The target was molybdopterin-guanine dinucleotide biosynthesis protein B from Saccharibacillus.

Target sequence: MEPVSGGQRGAVKAHVLQIVGFKNSGKTTLTETLLRLASRLGSRVSVIKHHGHGGEPEAPPADTDASRLFGAGAASSIVSGGGLMLMQGRLPESDDGCGELDALIALTQTYARPDLILIEGFKSEPYPKIVLLRSGEDWTELGTLTNIVLIVTQESEPSPHPALSAKTRPPGLPNVRLLHRQQTEEIEAWFAHWLRGVQTTE

Starting minibinder sequence: MKSIAERIYELYEKNIKDKEFESDEEEAKETMKELKKIAKEYGMSLSNVAFIFMYNLSGKYSEEFWDAFYKAFEEA

Predicted complex (target, then binder):
């Protein structure tokens, strides 16, 4: 029906979902689960992770020519081969760090052309986010975040209450579900539905 | 200063020990008035304090109480 166009099209903007929470809230485990599910559903997925302990992320293992050149002060290095790429880069200095995540997203969109970017951390950024709670106390800070689309709990003190999670919505967030991390099927169903929703907005 | 969770638990214990409410609606409305005071005390929004109350005490109240609690929040 539509003619094949040889025309130029801009890159399709990837959908973005943050997974945020304090240390030991299960962020990486949930991110991995969602990555596997999105991949099984046919999405090309990239991941961005904030290094939350401060300092530099761990360098790649193995002594390679690219890693030596990077260590000598190169602003970036790229090694390509076998359909794979490894990159290291030094972020340019900026006056405040605003836009770091935006720059990483733009790089990822150019380089990997994903359908979905899962972002572990960067909790103050405004993208849609799943919030993981270790306890109700975490909500003191995490409840101030914007664009919360799901809340996942890790602990069940005083007790797991599935009826509360299934019927009651968090005060002030009537469209946001509260699920426990052990409710794996419900979390995956939620995510599949969310993912279909964002993909159909064209 | 006590943590918000400790302050909320004190409210719960006082209500169980010192108060008799005629209905879940009455209890929820009185609880919400107290949560407003706690929110001001801690510089937090009512919605966040109400969330922490619900989260920490979810198993201590009936579904009927939680329905009334949600209504009281919407009216507050």
């Amino acid at each position: 029906m539509e003619p094949v166009s040889g025309g130029q099209r801009g890159a399709v903007k990837a959908h973005v979902l943050q997974i945020v929470g304090f240390k030991n809230s299960g962020k990486t485990t949930l991110t991995e689960t969602l990555l596997r599910l999105a991949s099984r559903l046919g999405s090309r997925v990239s991941v961005i992770k904030h290094h939350g302990h401060g300092g530099e992320p761990e360098a790649p293992p193995a002594d390679t020519d690219a890693s030596r050149l990077f260590g000598a002060g190169a602003a970036s290095s790229i090694v390509s081969g076998g359909g794979l790429m490894l990159m290291q880069g030094r972020l340019p200095e900026s006056d405040d760090g605003c836009g770091e995540l935006d720059a990483l997203i733009a790089l990822t969109q150019t380089y990997a052309r994903p359908d979905l970017i899962l972002i572990e951390g960067f909790k103050s950024e405004p993208y849609p986010k799943i919030v993981l709670l270790r306890s109700g106390e975490d909500w003191t800070e995490l409840g101030t975040l914007t664009n919360i689309v799901l809340i996942v709990t890790q602990e069940s003190e005083p007790s797991p209450h599935p009826a509360l999670s299934a019927k009651t919505r968090p005060p002030g967030l009537p469209n946001v579900r509260l699920l426990h991390r052990q409710q794996t099927e419900e979390i995956e169903a939620w995510f599949a539905h969310w993912l279909r929703g964002v993909q159909t907005t064209e | 200063m006590k943590s918000i969770a400790e302050r909320i638990y004190e409210l719960y214990e006082k209500n169980i020990k010192d108060k008799e409410f005629e209905s879940d609606e009455e209890e929820a409305k009185e609880t919400m008035k107290e949560l407003k005071k706690i929110a001001k005390e801690y510089g937090m929004s009512l919605s966040n304090v109400a969330f922490i109350f619900m989260y920490n005490l979810s198993g201590k109240y009936s579904e009927e109480f939680w329905d009334a609690f949600y209504k009281a929040f919407e009216e507050a």

All structures and binding outcomes described here were computed predictions, and none was measured.

The first candidate was S47→A + Y70→W. In the starting design, which served as the baseline, binder S47 on helix 3 grazed target P171 and G172, and binder Y70 on helix 4 grazed target R169. As a variant of the baseline, it was predicted to be a far weaker binder. No reliable bound arrangement emerged, and such light contacts did not explain so large a loss.

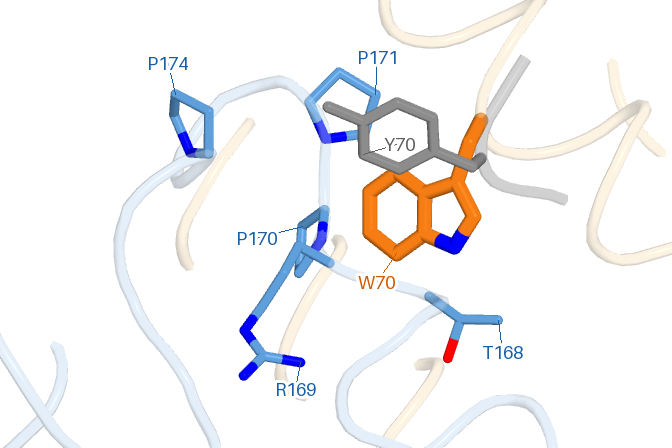
Y70→W near target R169, P170 and P171, with the old side chain in gray, the new one in orange and target residues in blue. Here and below, any dashes link polar atoms that lie close in one sampled model; some don't hold up in repeat predictions, and the text doesn't count them.

Y55→A + E63→Y changed a helix 3 tyrosine that lay against target L133, S135, G136 and T153, and a helix 4 glutamate with no lasting target contact. Benchmarked against the baseline, the variant ranked far lower for predicted binding and could not be placed with confidence. Alanine may have left the surface under the ring uncovered, although either edit could have contributed.

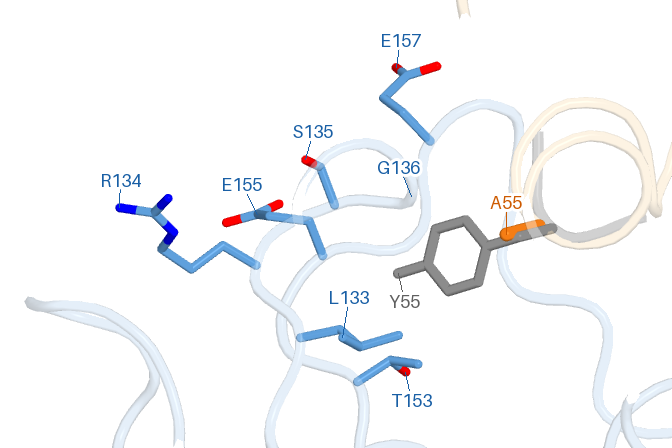
Y55→A, laid onto the baseline pose, near target L133, S135, G136 and T153.

Y70→Q alone exchanged the binder ring that brushed target R169 for a flexible amide. Its predicted effect on binding was a probable impairment. The binder's position became uncertain, suggesting that the tyrosine did more in this design than its slight contact showed.

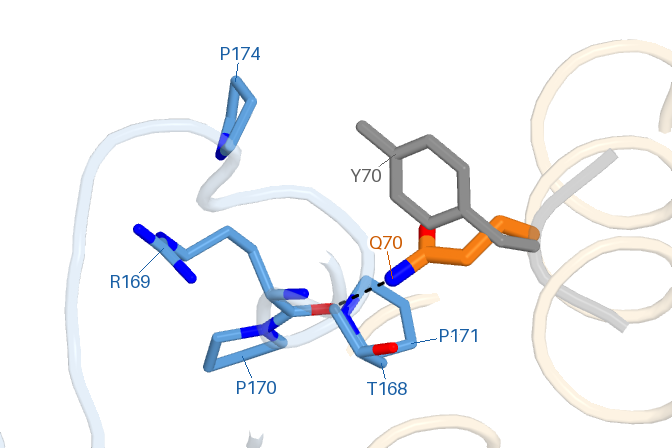
Y70→Q beside target T168, R169, P170 and P171.

E75→A removed a negative charge from a helix 4 position that had no steady partner on the target. When it came to this edit, predicted binding stayed about where it was. Alanine likewise made no lasting contact, as expected of a position outside the interface, and the edit was not kept.

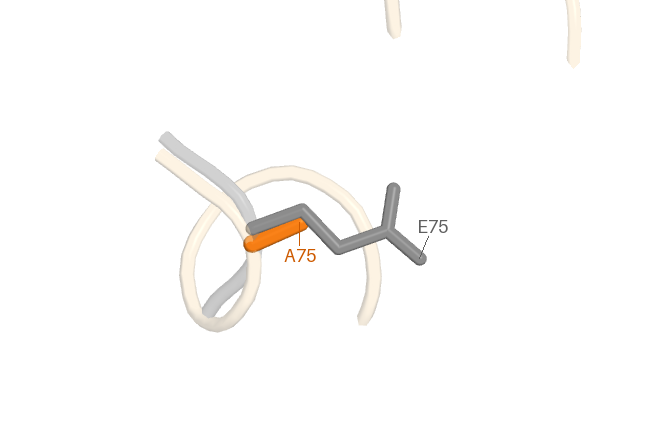
E75→A, with no target residue close enough to be drawn.

N56→M + F73→M replaced a helix 3 asparagine that skimmed target G136 and a helix 4 phenylalanine that rested on target P171 and G172. There was reason to expect that the pair made binding much weaker. No dependable complex was obtained. A flat ring may suit a proline and glycine surface better than a flexible chain does, but the two edits were not separated.

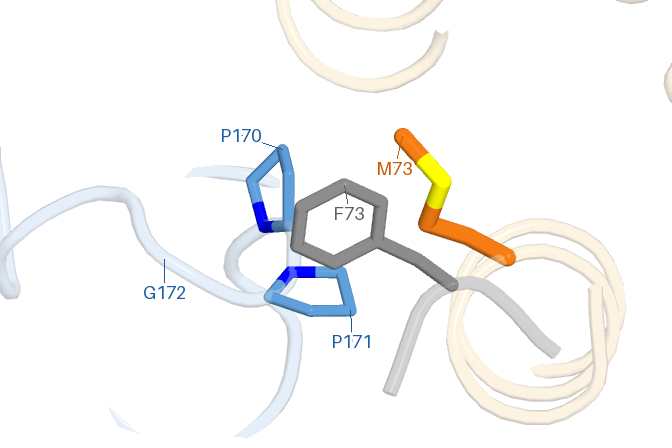
F73→M beside target P170, P171 and G172.

In M54→K + Y70→V, the binder's helix 3 methionine had leaned on target P171, while its tyrosine had only just reached target R169. These edits within the binding region strongly disfavored modelled binding, leaving no well-defined pose. A charge beside a nonpolar proline ring could have been costly, as could valine's modest tendency to form helices.

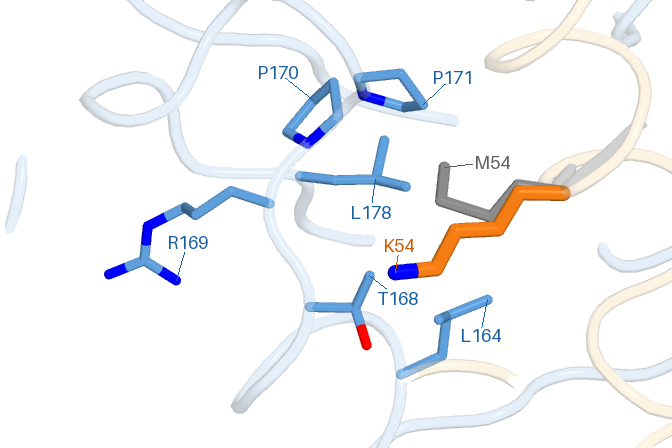
M54→K, laid onto the baseline pose, near target L164, P170, P171 and L178.

A50→Y + Y55→H enlarged a helix 3 alanine that sat against target P171 and shrank the binder ring covering target L133, S135, G136 and T153. As a variant of the baseline, this candidate was computed to be a much weaker binder, with no trustworthy placement. Crowding at binder position 50 and reduced coverage at position 55 were both plausible causes.

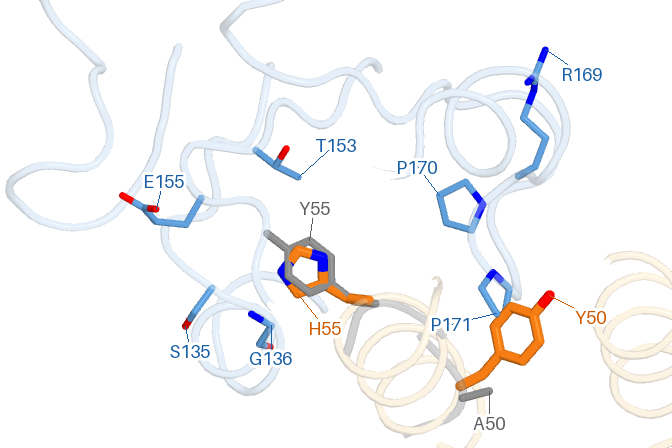
A50→Y + Y55→H, laid onto the baseline pose, near target S135, G136, T153 and P171.

N48→I altered a helix 3 asparagine that hydrogen-bonded to target W139 and lay against both that residue and target G143. Benchmarked against the baseline, the variant ranked higher for predicted binding. Isoleucine touched W139 without the hydrogen bond, and binder F51 gained contact with target L178. The broad indole of W139 probably gained more from a nonpolar neighbor than from a polar bond that had to compete with water. This candidate became the baseline.

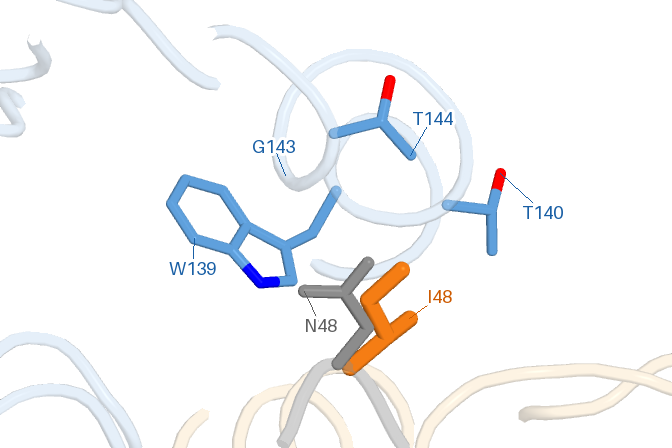
N48→I beside target W139, T140, G143 and T144.

F51→L + M54→L put leucine at two helix 3 positions. Binder F51 had nestled among target L133, W139, I151, P170, P171 and L178, and binder M54 had met target L164 and P171. The computed effect on binding was a probable impairment, and a large one. The complex could no longer be modelled reliably, which suggested that at least one position needed a particular size or shape as well as nonpolar character.

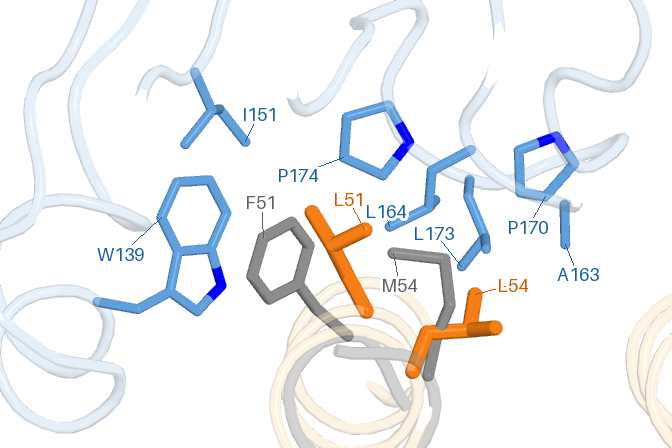
F51→L + M54→L near target W139, I151, L164 and P170.

Y55→S kept a hydroxyl group but removed the binder ring that spanned target L133, S135, G136 and T153. When it came to this edit, predicted binding got much worse, and no convincing bound position remained. Because nothing else had changed, the loss belonged to position 55, where the bulk and reach of tyrosine apparently mattered.

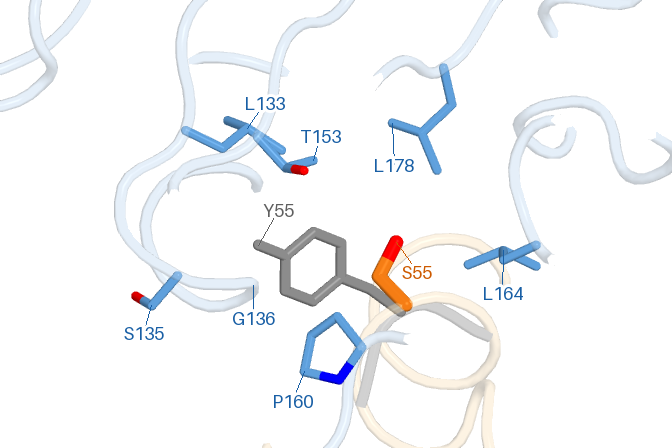
Y55→S, laid onto the baseline pose, near target L133, S135, G136 and T153.

A5→Y + Y55→N changed the same tyrosine along with a helix 1 alanine that touched target E137. There was reason to expect far weaker binding, and the binder's placement was again unresolved. The result fitted a need for a large ring at position 55 and revealed little about position 5.

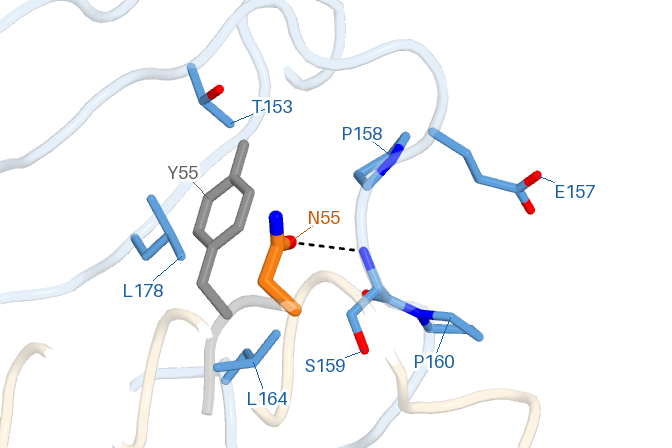
Y55→N near target T153, P160, L164 and L178.

M54→W + S58→G enlarged the binder residue that met target L164 and P171, and removed a side chain one helical turn away that also touched L164. Within the binding region, these edits strongly favored predicted binding. Binder W54 spread across target R169, P170, P171 and L178, while G58 only skirted target H161 and A163. Binder Y55 gained a hydrogen bond to target T153, and binder Y70 bonded to the backbone of target R169 and settled against P171. Binder F51 lost target P171 and L178, and binder E63 lost target K167. The indole plausibly matched the proline-rich loop, perhaps with glycine making room. Both edits entered the baseline.

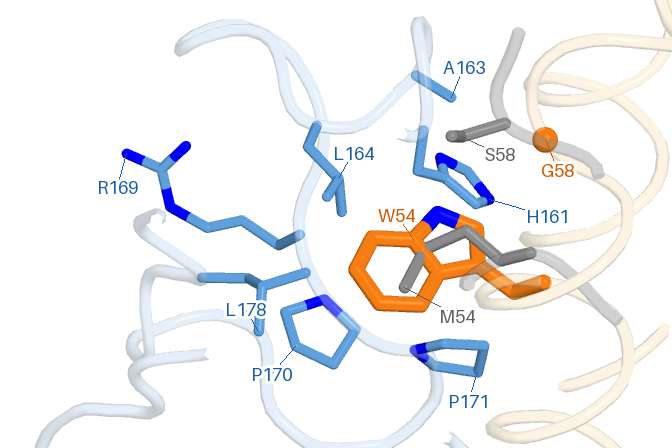
M54→W + S58→G near target H161, A163, R169, P170, P171 and L178.

I48→D + F73→L replaced the binder isoleucine on target W139 and the phenylalanine on target P171 and G172. As a variant of the baseline, it was expected to be a far weaker binder. Binder D48 hydrogen-bonded to W139 and touched both it and target G143, while L73 retained only P171. Binder S3 gained a hydrogen bond to target E137, and the backbone of binder Y55 lost one to target H161. Partly burying a charge may have cost more than the new bonds repaid, though the loss of the F73 ring could also have counted.

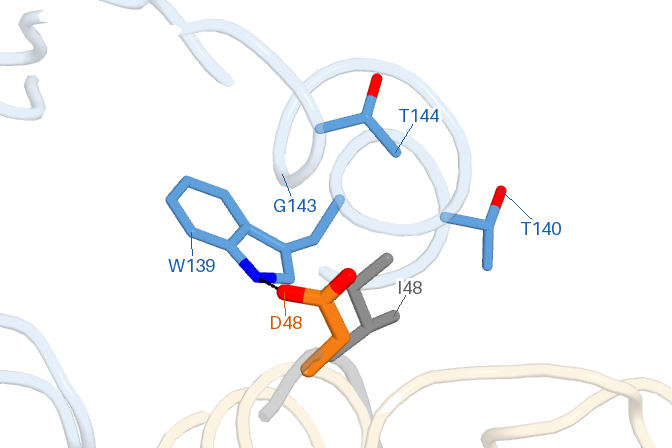
I48→D beside target W139, T140, G143 and T144.

W54→S removed the binder indole lying across target R169, P170, P171 and L178. Benchmarked against the baseline, the variant ranked far lower for computed binding. Serine scarcely reached P171. Binder F51 regained that proline, but binder Y55 lost its hydrogen bond to target E155 and its contact with L178. Since G58 was still present, the tryptophan appeared essential to the earlier gain, possibly also by steadying Y55.

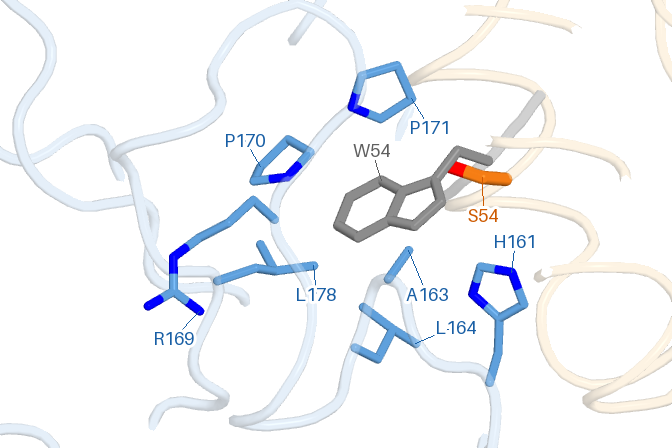
W54→S near target R169, P170, P171 and L178.

F51→M substituted a flexible nonpolar chain for the binder ring held among target L133, W139, I151 and P170. The predicted effect on binding was a probable impairment. Methionine kept W139 and P170 and reached target L173, but gave up L133 and I151. Binder W54 gained a hydrogen bond to the backbone of target R169 and binder E63 a salt bridge with target K167, while the backbone of binder A5 lost its bond to target E137. The gains apparently did not make up for poorer contact with the target's strands.

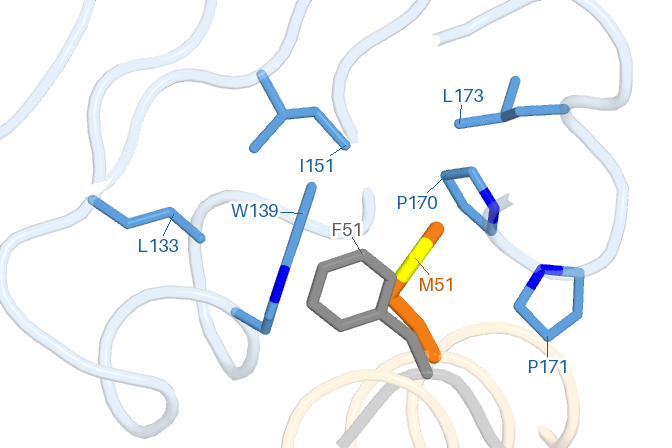
F51→M among target L133, W139, I151, P170 and L173.

F51→R + G59→L changed the same phenylalanine and a helix 3 glycine that lightly met target H161 and P162. When it came to this pair, modelled binding got much worse. The binder shifted, with R51 touching target W139, P171 and L173 and hydrogen-bonding to the target backbone at G143 and P171, and with L59 grazing target S159 and H161. Binder I48 and I52 both left W139, and binder A5 lost its backbone bond to target E137. Arginine's need for polar partners may have drawn the helix off its nonpolar seat, although L59 could have shared responsibility.

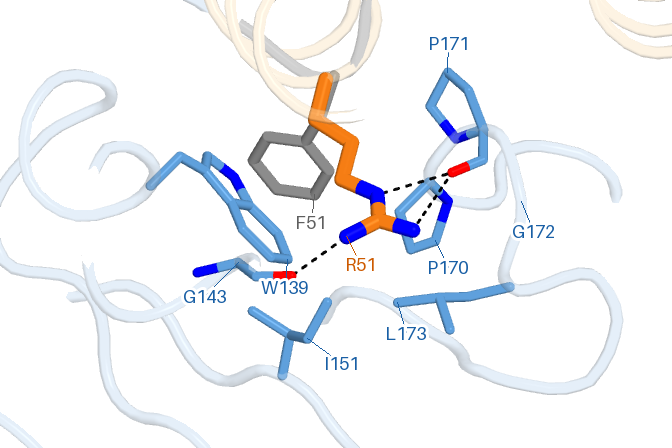
F51→R near target W139, G143, P171 and L173.

A50→D + F51→H introduced polar side chains where the binder's alanine had met target P171 and its phenylalanine had met target L133, W139, I151 and P170. There was reason to expect much weaker binding. No credible pose was found, probably because this nonpolar patch offered little in return for stripping water from a carboxylate or an imidazole.

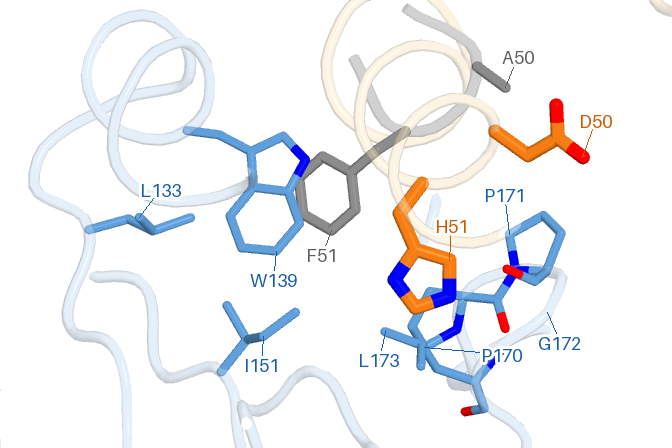
A50→D + F51→H near target L133, W139, I151, P170 and P171.

G58→L + Y70→Q replaced the binder glycine that skirted target H161 and A163, and the tyrosine that bonded to the backbone of target R169 and rested on P171. Within the binding region, these edits favored predicted binding, and both were kept. Binder L58 lay against target P160, while Q70 only brushed the target loop from R169 to G172. Binder S3 gained a hydrogen bond to target E137, binder I4 came against the same residue, and binder W54 bonded to target T168. The backbone of binder Y55 lost its bond to target H161. Since Y70→Q alone had been unfavorable, leucine was a plausible source of the gain, but the baseline had since changed and neither edit could be credited separately.

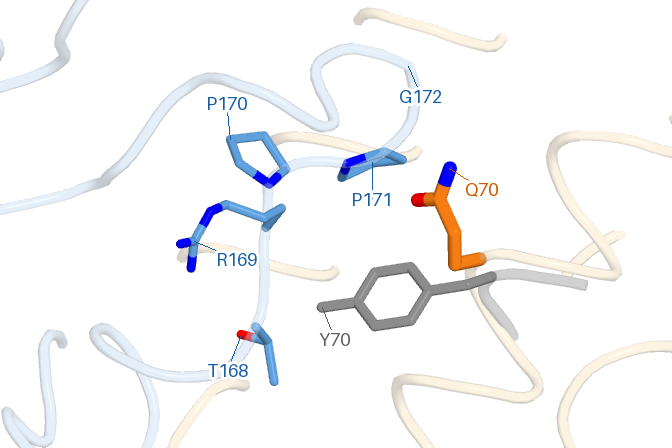
Y70→Q beside target R169, P170, P171 and G172.

The best design overall carried N48→I + M54→W + S58→L + Y70→Q. It ranked far above the start for predicted binding, and its interface was modelled with confidence.

Final sequence: MKSIAERIYELYEKNIKDKEFESDEEEAKETMKELKKIAKEYGMSLSIVAFIFWYNLLGKYSEEFWDAFQKAFEEA

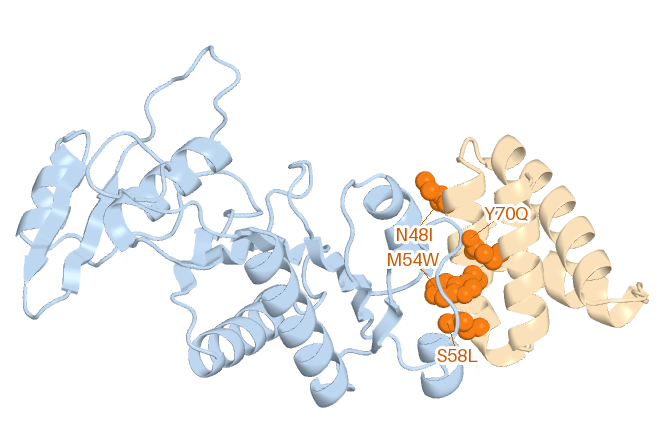
The whole final complex, with the target in pale blue, the binder in pale orange and the side chains that differ from the start as orange spheres.

Taken together, the predictions favored a binder helix that laid large aromatic and nonpolar side chains across target W139, the strand residues L133, I151, T153 and L178, and the loop around P170 and P171. Binder positions 51, 54 and 55 carried the interface. Phenylalanine at 51 reached strand residues that methionine missed, tryptophan at 54 covered the prolines and hydrogen-bonded to their loop, and tyrosine at 55 combined broad contact with hydrogen bonds to target T153 and E155. Beside them, position 48 did better with isoleucine than with asparagine against target W139.

Less certain, because it came from paired edits, was the support for a small residue at binder position 50, leucine at 58 and phenylalanine at 73. The predictions argued against shrinking the central aromatic residues and, again from paired edits, against placing charges at binder positions 48, 50, 51 or 54. Added hydrogen bonds and salt bridges did not rescue candidates that had given up well-fitted nonpolar contact.